# Antibody Fv design against a Clostridium DUF1738 protein

A methionine on a helix marked the binding site of this target, a DUF1738 domain-containing protein from Clostridium sp.

Target: MSNREIISTEAMLRGFEYTGDNLFTFQEWKNRGYSVKKGEKAFLQTSIWKRTTKKDKDGKEISKMFMTKASLFTIDQVQLLN

Starting Fv: VH: QVQLQESGPGLVKPSETLSLTCTVSGGSISSGKQYFGWIRQPPGKGLEWIGSIFTSGSTAYNPSLKSRVTISVDTSKNQFSLKMNSMTAADTAVYYCAREEYVRSSGRRLTLLPYMEYWGQGTLVTVSS VL: QSALTQPPSVSGAPGQRVAISCTGSSANIGGGEPVHWYQQLPRTAPKLLIYGNSNRASGVPDRFSGSQSGTSASLVITGLQPEDEADYFCQSVDSSLSALVFGTGTKVTVL

The predicted pose of the binder on its target:
Amino acid sequence: MSNREIISTEAMLRGFEYTGDNLFTFQEWKNRGYSVKKGEKAFLQTSIWKRTTKKDKDGKEISKMFMTKASLFTIDQVQLLN
Amino acid sequence: QVQLQESGPGLVKPSETLSLTCTVSGGSISSGKQYFGWIRQPPGKGLEWIGSIFTSGSTAYNPSLKSRVTISVDTSKNQFSLKMNSMTAADTAVYYCAREEYVRSSGRRLTLLPYMEYWGQGTLVTVSS
Amino acid sequence: QSALTQPPSVSGAPGQRVAISCTGSSANIGGGEPVHWYQQLPRTAPKLLIYGNSNRASGVPDRFSGSQSGTSASLVITGLQPEDEADYFCQSVDSSLSALVFGTGTKVTVL
Repeated sequence: MSNREIISTEAMLRGFEYTGDNLFTFQEWKNRGYSVKKGEKAFLQTSIWKRTTKKDKDGKEISKMFMTKASLFTIDQVQLLN
Repeated sequence: QVQLQESGPGLVKPSETLSLTCTVSGGSISSGKQYFGWIRQPPGKGLEWIGSIFTSGSTAYNPSLKSRVTISVDTSKNQFSLKMNSMTAADTAVYYCAREEYVRSSGRRLTLLPYMEYWGQGTLVTVSS
Repeated sequence: QSALTQPPSVSGAPGQRVAISCTGSSANIGGGEPVHWYQQLPRTAPKLLIYGNSNRASGVPDRFSGSQSGTSASLVITGLQPEDEADYFCQSVDSSLSALVFGTGTKVTVL
């Protein structure tokens, strides 16, 4: 199950329509030029896939996927950085 | 004042596809964001959520049924629909459509508490050879 | 296999107090997911009683009340009336099943 499918399902179970661009982590919002408004708590906490690069015993880079907990904020919980 | 009514066949043969339609009256389903669900209840037993749909067409399904279920919406007819493939005797139940509602927390972000505020009357679907 | 468990039945005489438990887990009620309650009169569709743990739906008498603590929720009916004889279901979200889940149901009998 993809991260999009996971996030969309968990958001819909809580009455929020995920569009692909309206629910992100704190860091993802920051990378998009937004900050989380003061005092806001994450709308959704769920486990999502993350990719990491590790080296094998020969120094060759390999990509691994793992589940990690993410805290997601809606577009209504953020404001432009400026 | 919103009313929901299920329609479709009351008898389905094993292995065939169930098709049900929920007609909404007393308001347009294209007016604002609306969220609808299908729920079933085997005779004398409890309630099972089948899936839900926003009027935009976004869906969520009970994972135990997801491989057999398709929910769709037709805003021009003020209807949403359920298709369930590969019916068996275990699927005999009363099928309900419902409009899900949510409460908005005052003074801050939307707090969404999806609950089934408006229910149809239900329609019995029997799976029998 | 039910995520929310309720006693199969409870009973009381008119005027008495009955309580219906809804026992969940950290994947649902214990994780902060709200609980809703429905009344189902014989041969009718369910009707919303309580939403968001403790809020009464419109037109629901104040003798119905809901609460949540830990991994469980409770529906209490005080001043039990003959018309309260019905099935009662709790409902929440289960994050491990990724589903809306209903409780196993409780039949209230008025003696």

All structures and binding effects here were predicted by computation, and none was measured. Numbering is sequential along each chain. Binder residues carry VH or VL, and all others belong to the target.

The starting Fv surrounded the helical Met12, Leu13 and Arg14 and the following loop, Gly15 to Glu17. Each candidate was made from, and compared with, the best design so far, called the reference.

1. VH S58L + L112I was logged, with predicted affinity maintained. In CDR-H2, VH Leu58 traded the serine's hydrogen bond to Glu17 for contact with Met12. In CDR-H3, VH Ile112 reached Arg14, Gly15 and Phe43 as well as Phe16. The gains and the loss may have cancelled, and neither mutation was kept.

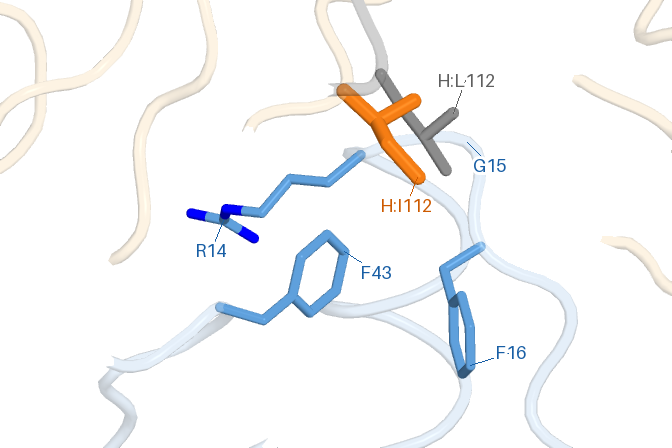
VH L112I beside Arg14, Gly15, Phe16 and Phe43, with the old side chain gray, the new one orange and the target blue. These views use one predicted model apiece and draw its polar contacts as dashes; the text counts only contacts that most of the models share.

2. Predicted affinity for the VH S56K variant fell sharply. VH Ser56 in CDR-H2 had hydrogen-bonded to Glu17, and the variant could not be placed reliably on the target. Despite its complementary charge, lysine was perhaps too long for this spot.

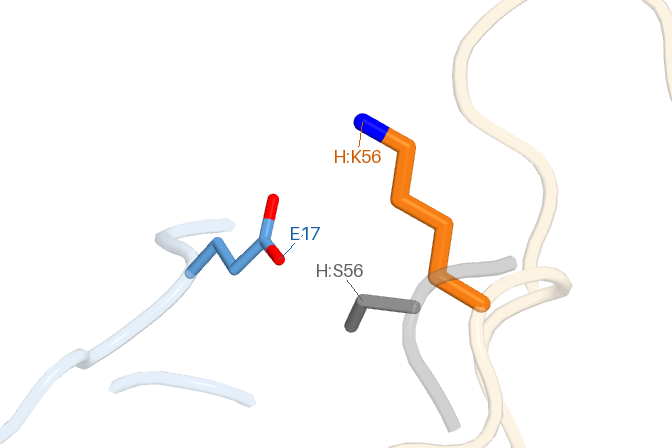
VH S56K near Glu17.

3. With VH A60R, modelled binding came out far weaker than for the reference. VH Ala60 in CDR-H2 had rested against Met12, and arginine left the binding orientation uncertain. A long, charged side chain probably suited this nonpolar contact poorly.

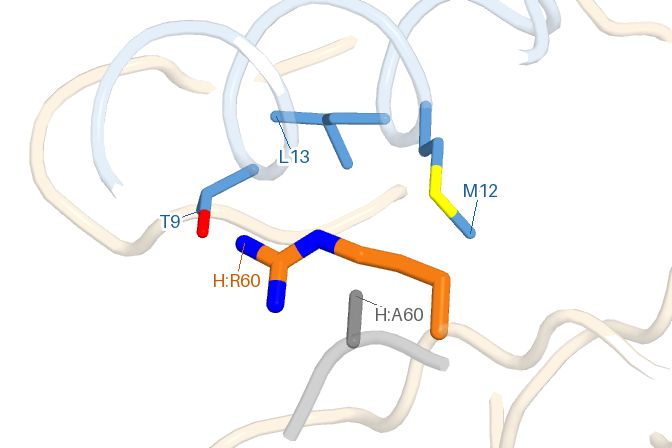
VH A60R near Thr9, Met12 and Leu13.

4. VH Y35L + L112Y improved predicted binding and became the reference. In CDR-H1, VH Leu35 still touched Met12 but lost the tyrosine's hydrogen bond to its backbone and the Gly15 contact. VH Tyr112 spread from Phe16 onto Arg14, Gly15 and Phe43, while VH Leu110 met Asp76. An aromatic ring plausibly suited the two phenylalanines, but neither mutation was tested alone.

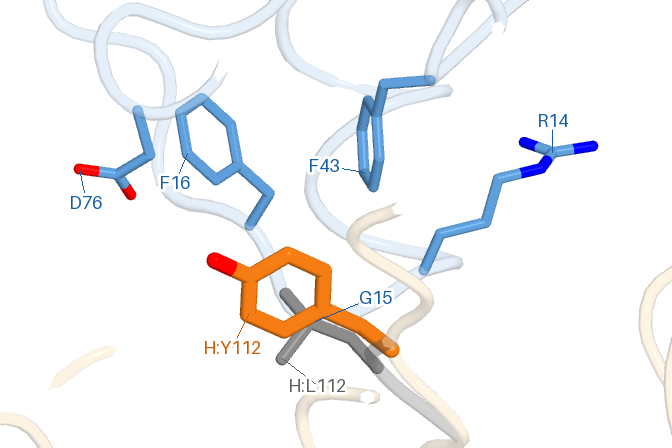
VH L112Y among Arg14, Gly15, Phe16, Phe43 and Asp76.

5. The VH R108G variant was computed to be an equivalent binder and was not kept. VH Arg108 in CDR-H3 had only grazed Glu40, and glycine made no lasting contact. VH Ser58 settled against Glu17 and VH Leu110 left Asp76. The arginine seemed dispensable.

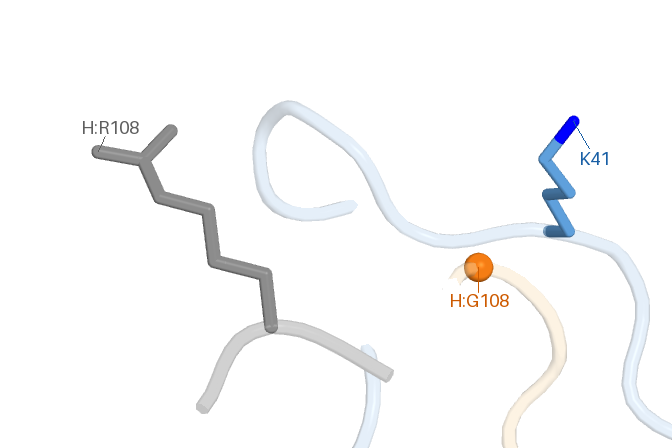
VH R108G near Lys41, with the old binder laid onto the new pose.

6. For VH F54K, predicted affinity worsened greatly. VH Phe54 in CDR-H2 had covered Met12, Phe16 and Glu17, and no dependable complex emerged with lysine. A flexible, charged chain probably could not replace the ring's broad nonpolar face.

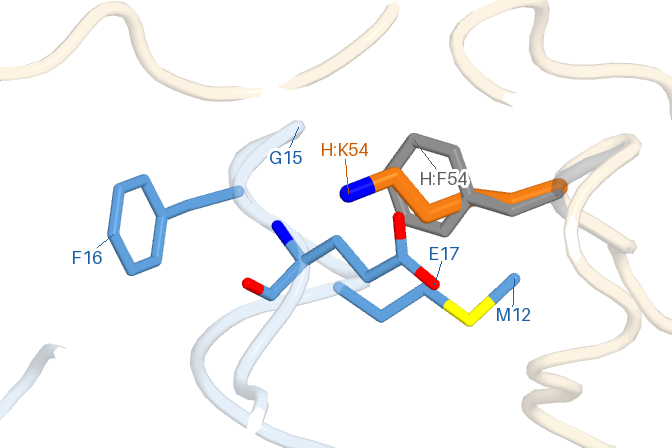
VH F54K laid onto the earlier pose, near Met12, Gly15, Phe16 and Glu17.

7. Predicted affinity for the VL S95T variant went down. Both side chains only brushed Glu10 and Arg14 from CDR-L3. However, VH Tyr112 lost Gly15 and Phe16, and VH Leu110 moved from Asp76 to Phe43, so the added methyl may have acted indirectly through CDR-H3.

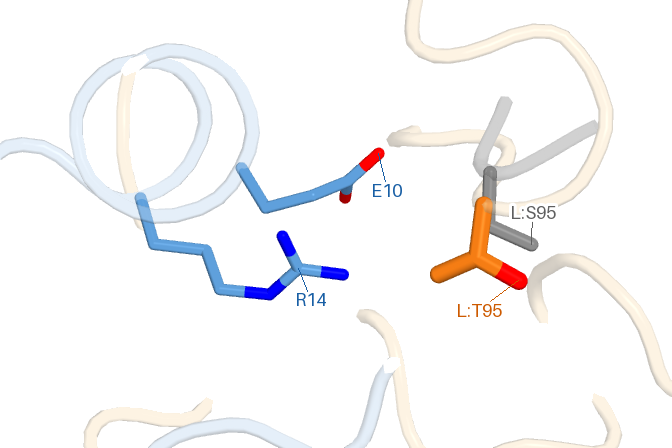
VL S95T near Glu10 and Arg14.

8. With VH K33Y, modelled binding was weaker than for the reference. VH Lys33 in CDR-H1 had lain against Glu17, whereas tyrosine found no stable partner. Removing a positive charge beside that carboxylate was a plausible cost.

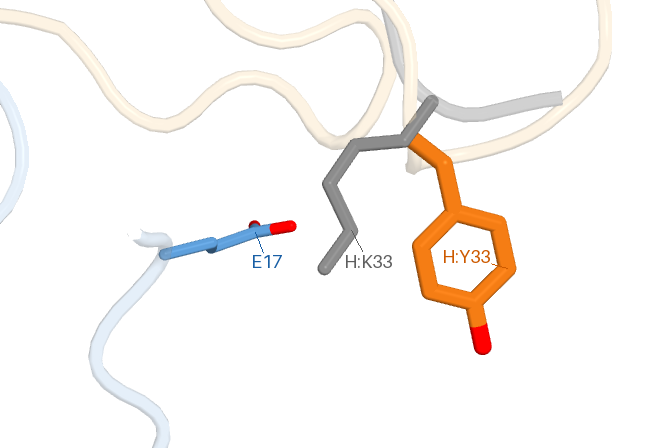
VH K33Y near Glu17.

9. VH T59K + A60R weakened predicted binding. VH Lys59, like threonine, scarcely reached Met12. This time VH Arg60 was placed against Thr9 and Met12, but VH Leu35 lost Met12. Crowding by arginine would fit candidate 3 as well, although the lysine's share was unknown.

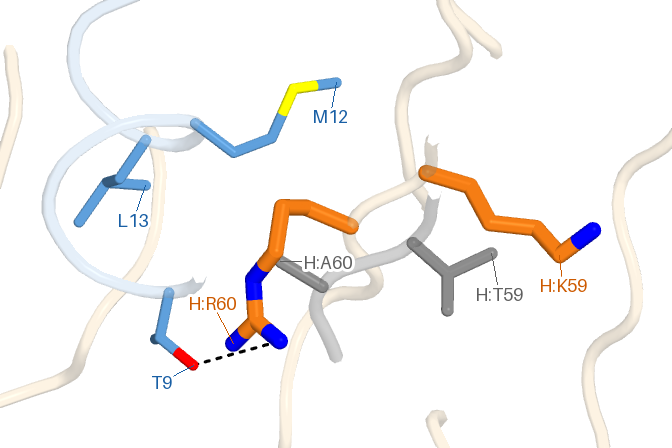
VH T59K + A60R near Thr9, Met12 and Leu13.

10. The VH T59W variant was predicted to be an impaired binder. Tryptophan stayed as marginal to Met12 as threonine had been, and VH Ser58 gained contact with Glu17. The contacts did not explain the decline.

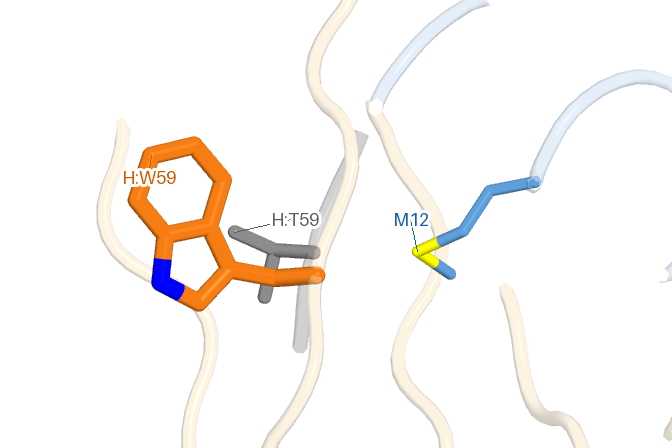
VH T59W near Met12.

11. VH P114A was logged, with predicted affinity improved, and became the reference. Alanine kept the proline's contact with Arg14, and VL Val93 joined it there. VH Tyr112 exchanged Gly15 for Thr74, and VH Arg109 reached Lys41. Removing the proline's backbone constraint may have let CDR-H3 settle more favorably.

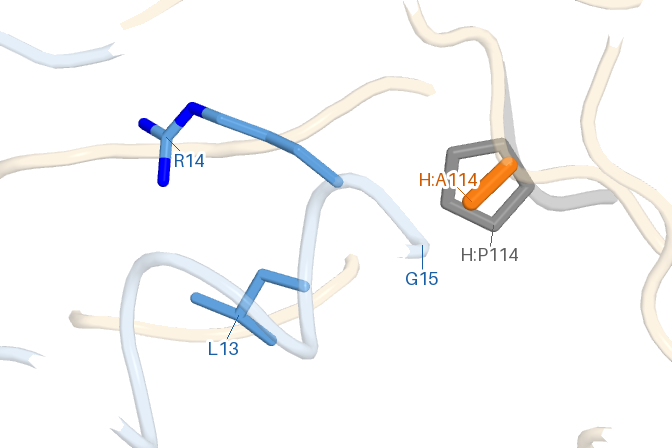
VH P114A beside Leu13, Arg14 and Gly15.

12. Predicted affinity for the VH Y102N variant went up, making it the reference. Tyrosine had simply leaned on Gly15, whose lack of a side chain leaves its backbone accessible, and asparagine added a hydrogen bond to that backbone. Elsewhere in CDR-H3, VH Leu113 formed a main-chain hydrogen bond with Arg14, VH Tyr112 regained Gly15, and VH Arg109 left the like-charged Lys41 for a salt bridge with Glu40. These gains apparently outweighed the loss of two Glu17 contacts, from VH Lys33 and VH Ser58.

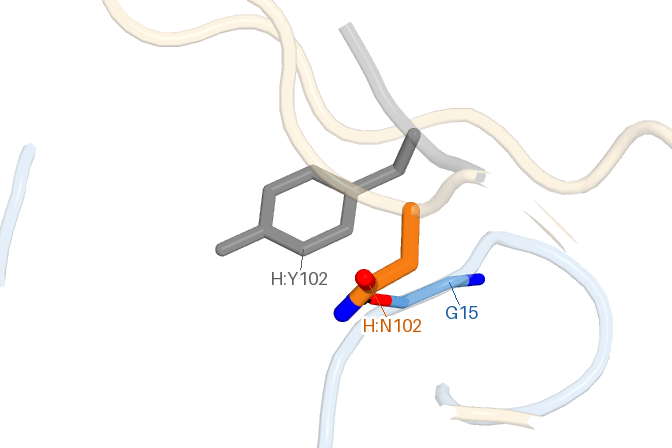
VH Y102N beside Gly15.

13. With VL L100Q, modelled binding about equalled the reference, which stayed unchanged. Glutamine in CDR-L3 gave up most of the leucine's contact with Leu13, while VH Ser58 recovered its hydrogen bond to Glu17, possibly compensating.

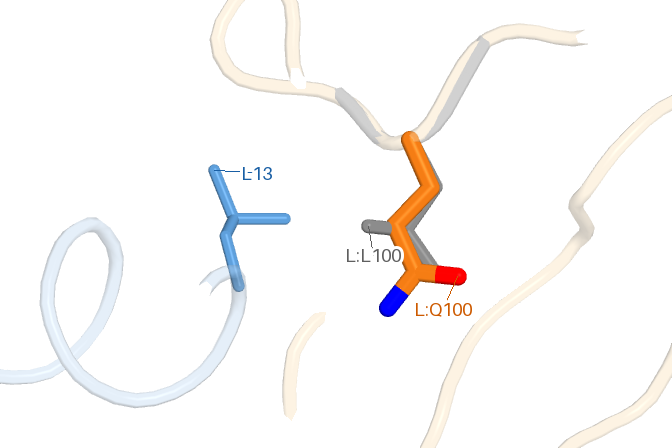
VL L100Q near Leu13.

14. VH N102W + Y112F reduced predicted binding. VH Trp102 touched Gly15 without the hydrogen bond. VH Phe112 retained Phe16 and Phe43 but lost Gly15 and Asp76, to which the tyrosine had by then been hydrogen-bonded. The Glu40 salt bridge and the Arg14 main-chain bond also disappeared. Lost polar contacts probably mattered, but the two mutations' effects could not be separated.

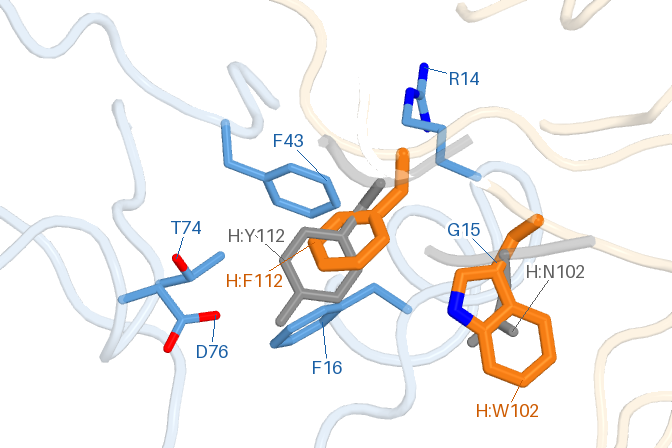
VH N102W + Y112F among Arg14, Gly15, Phe16, Phe43, Thr74 and Asp76.

15. The VH S56D variant was computed to be a poorer binder. Aspartate replaced the serine's hydrogen bond with a negative charge close to Glu17, making repulsion likely. Together with candidate 2, this suggested a preference for a small, neutral donor.

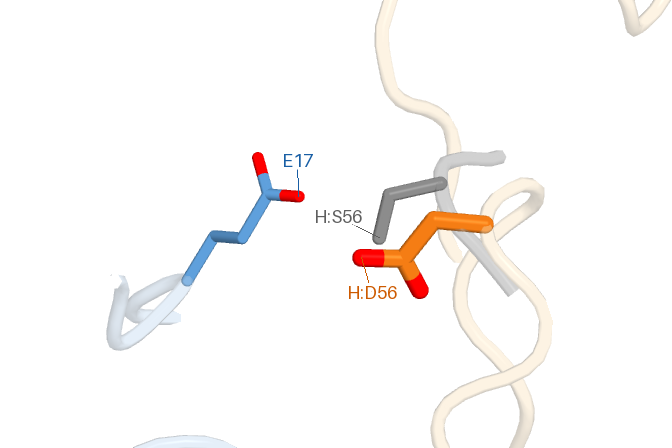
VH S56D near Glu17.

16. For VH Y115F, predicted affinity was maintained, and the reference stood. Neither ring in CDR-H3 engaged the target consistently. VH Leu110 lost Asp76 and VH Leu113 lost its bond to Arg14, without evident cost.

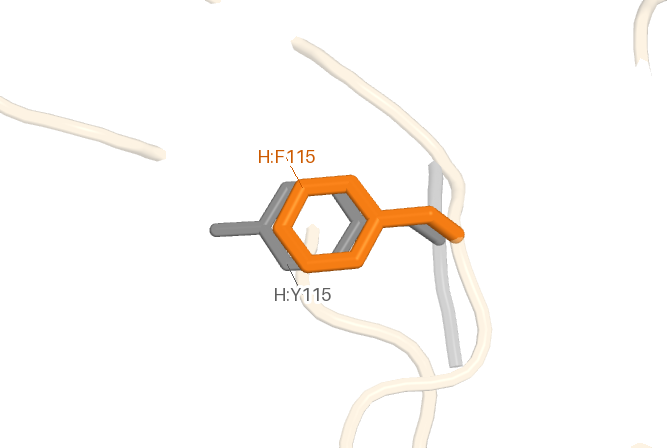
VH Y115F, with no target residue close enough to be drawn.

17. Predicted affinity for the VH I29M variant stayed about the same, and it was not kept. Neither residue in CDR-H1 held any contact with the target. Nearby VH Lys33 gained a salt bridge to Glu17 that brought no clear benefit.

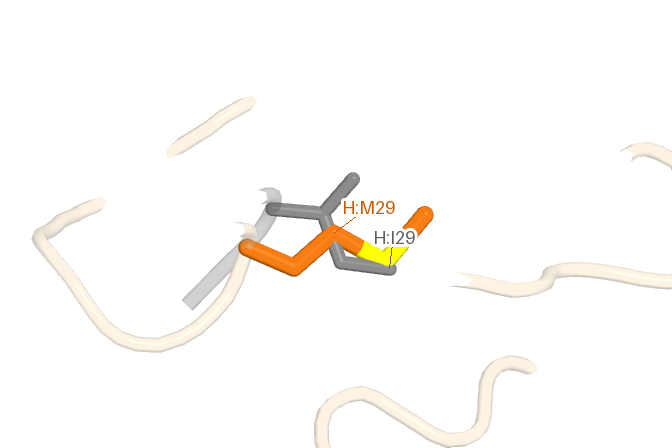
VH I29M, with no target residue near enough to be shown.

18. With VH L110K, modelled binding came out level with the reference, which was retained. Leucine in CDR-H3 had rested against Asp76, while lysine hardly reached it and formed no salt bridge. This contact appeared to matter little.

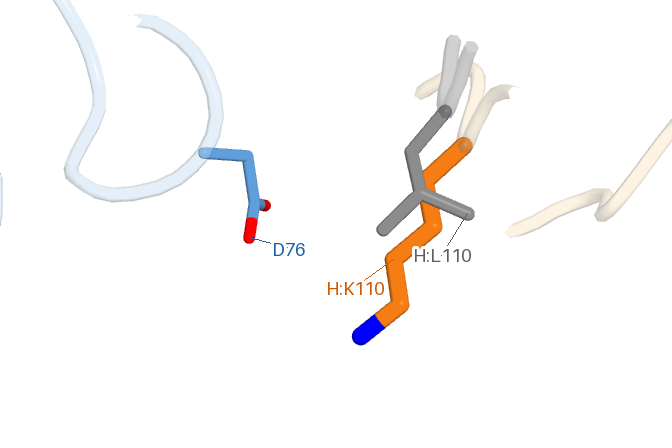
VH L110K near Asp76.

The best design was candidate 12, carrying VH Y35L + Y102N + L112Y + P114A. It was predicted to bind far better than the starting Fv, with moderate confidence in the modelled interface.

Final Fv: VH: QVQLQESGPGLVKPSETLSLTCTVSGGSISSGKQLFGWIRQPPGKGLEWIGSIFTSGSTAYNPSLKSRVTISVDTSKNQFSLKMNSMTAADTAVYYCAREENVRSSGRRLTYLAYMEYWGQGTLVTVSS VL: QSALTQPPSVSGAPGQRVAISCTGSSANIGGGEPVHWYQQLPRTAPKLLIYGNSNRASGVPDRFSGSQSGTSASLVITGLQPEDEADYFCQSVDSSLSALVFGTGTKVTVL

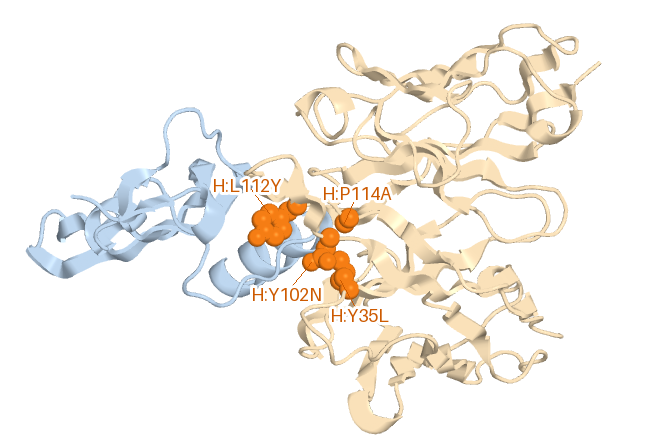
The final complex, with the target pale blue, the binder pale orange and the side chains that differ from the start as orange spheres.

The predictions favored nonpolar cover for the target's helix: aromatic VH Phe54, small VH Ala60 and VH Leu35 on Met12, with VH Trp49, VL Val93 and VL Leu100 on Leu13, although the last tolerated glutamine. Polar partners surrounded this patch, with VH Ser56 at Glu17, VL Glu33 at Arg14 and VL Ser98 at Glu10. In CDR-H3, they favored alanine over proline at VH 114 and a small amide at VH 102 for the Gly15 backbone. Tyrosine at VH 112 spanned Phe16, Phe43 and Asp76, though its benefit was never isolated, and VH Arg109 paired with Glu40.

The changes to avoid, by these predictions, were long positive side chains at VH 54, 56 and 60, a negative charge facing Glu17, and larger residues at VH 33, VH 59 and VL 95. Placing an opposite charge near a target carboxylate was not enough by itself to improve predicted binding.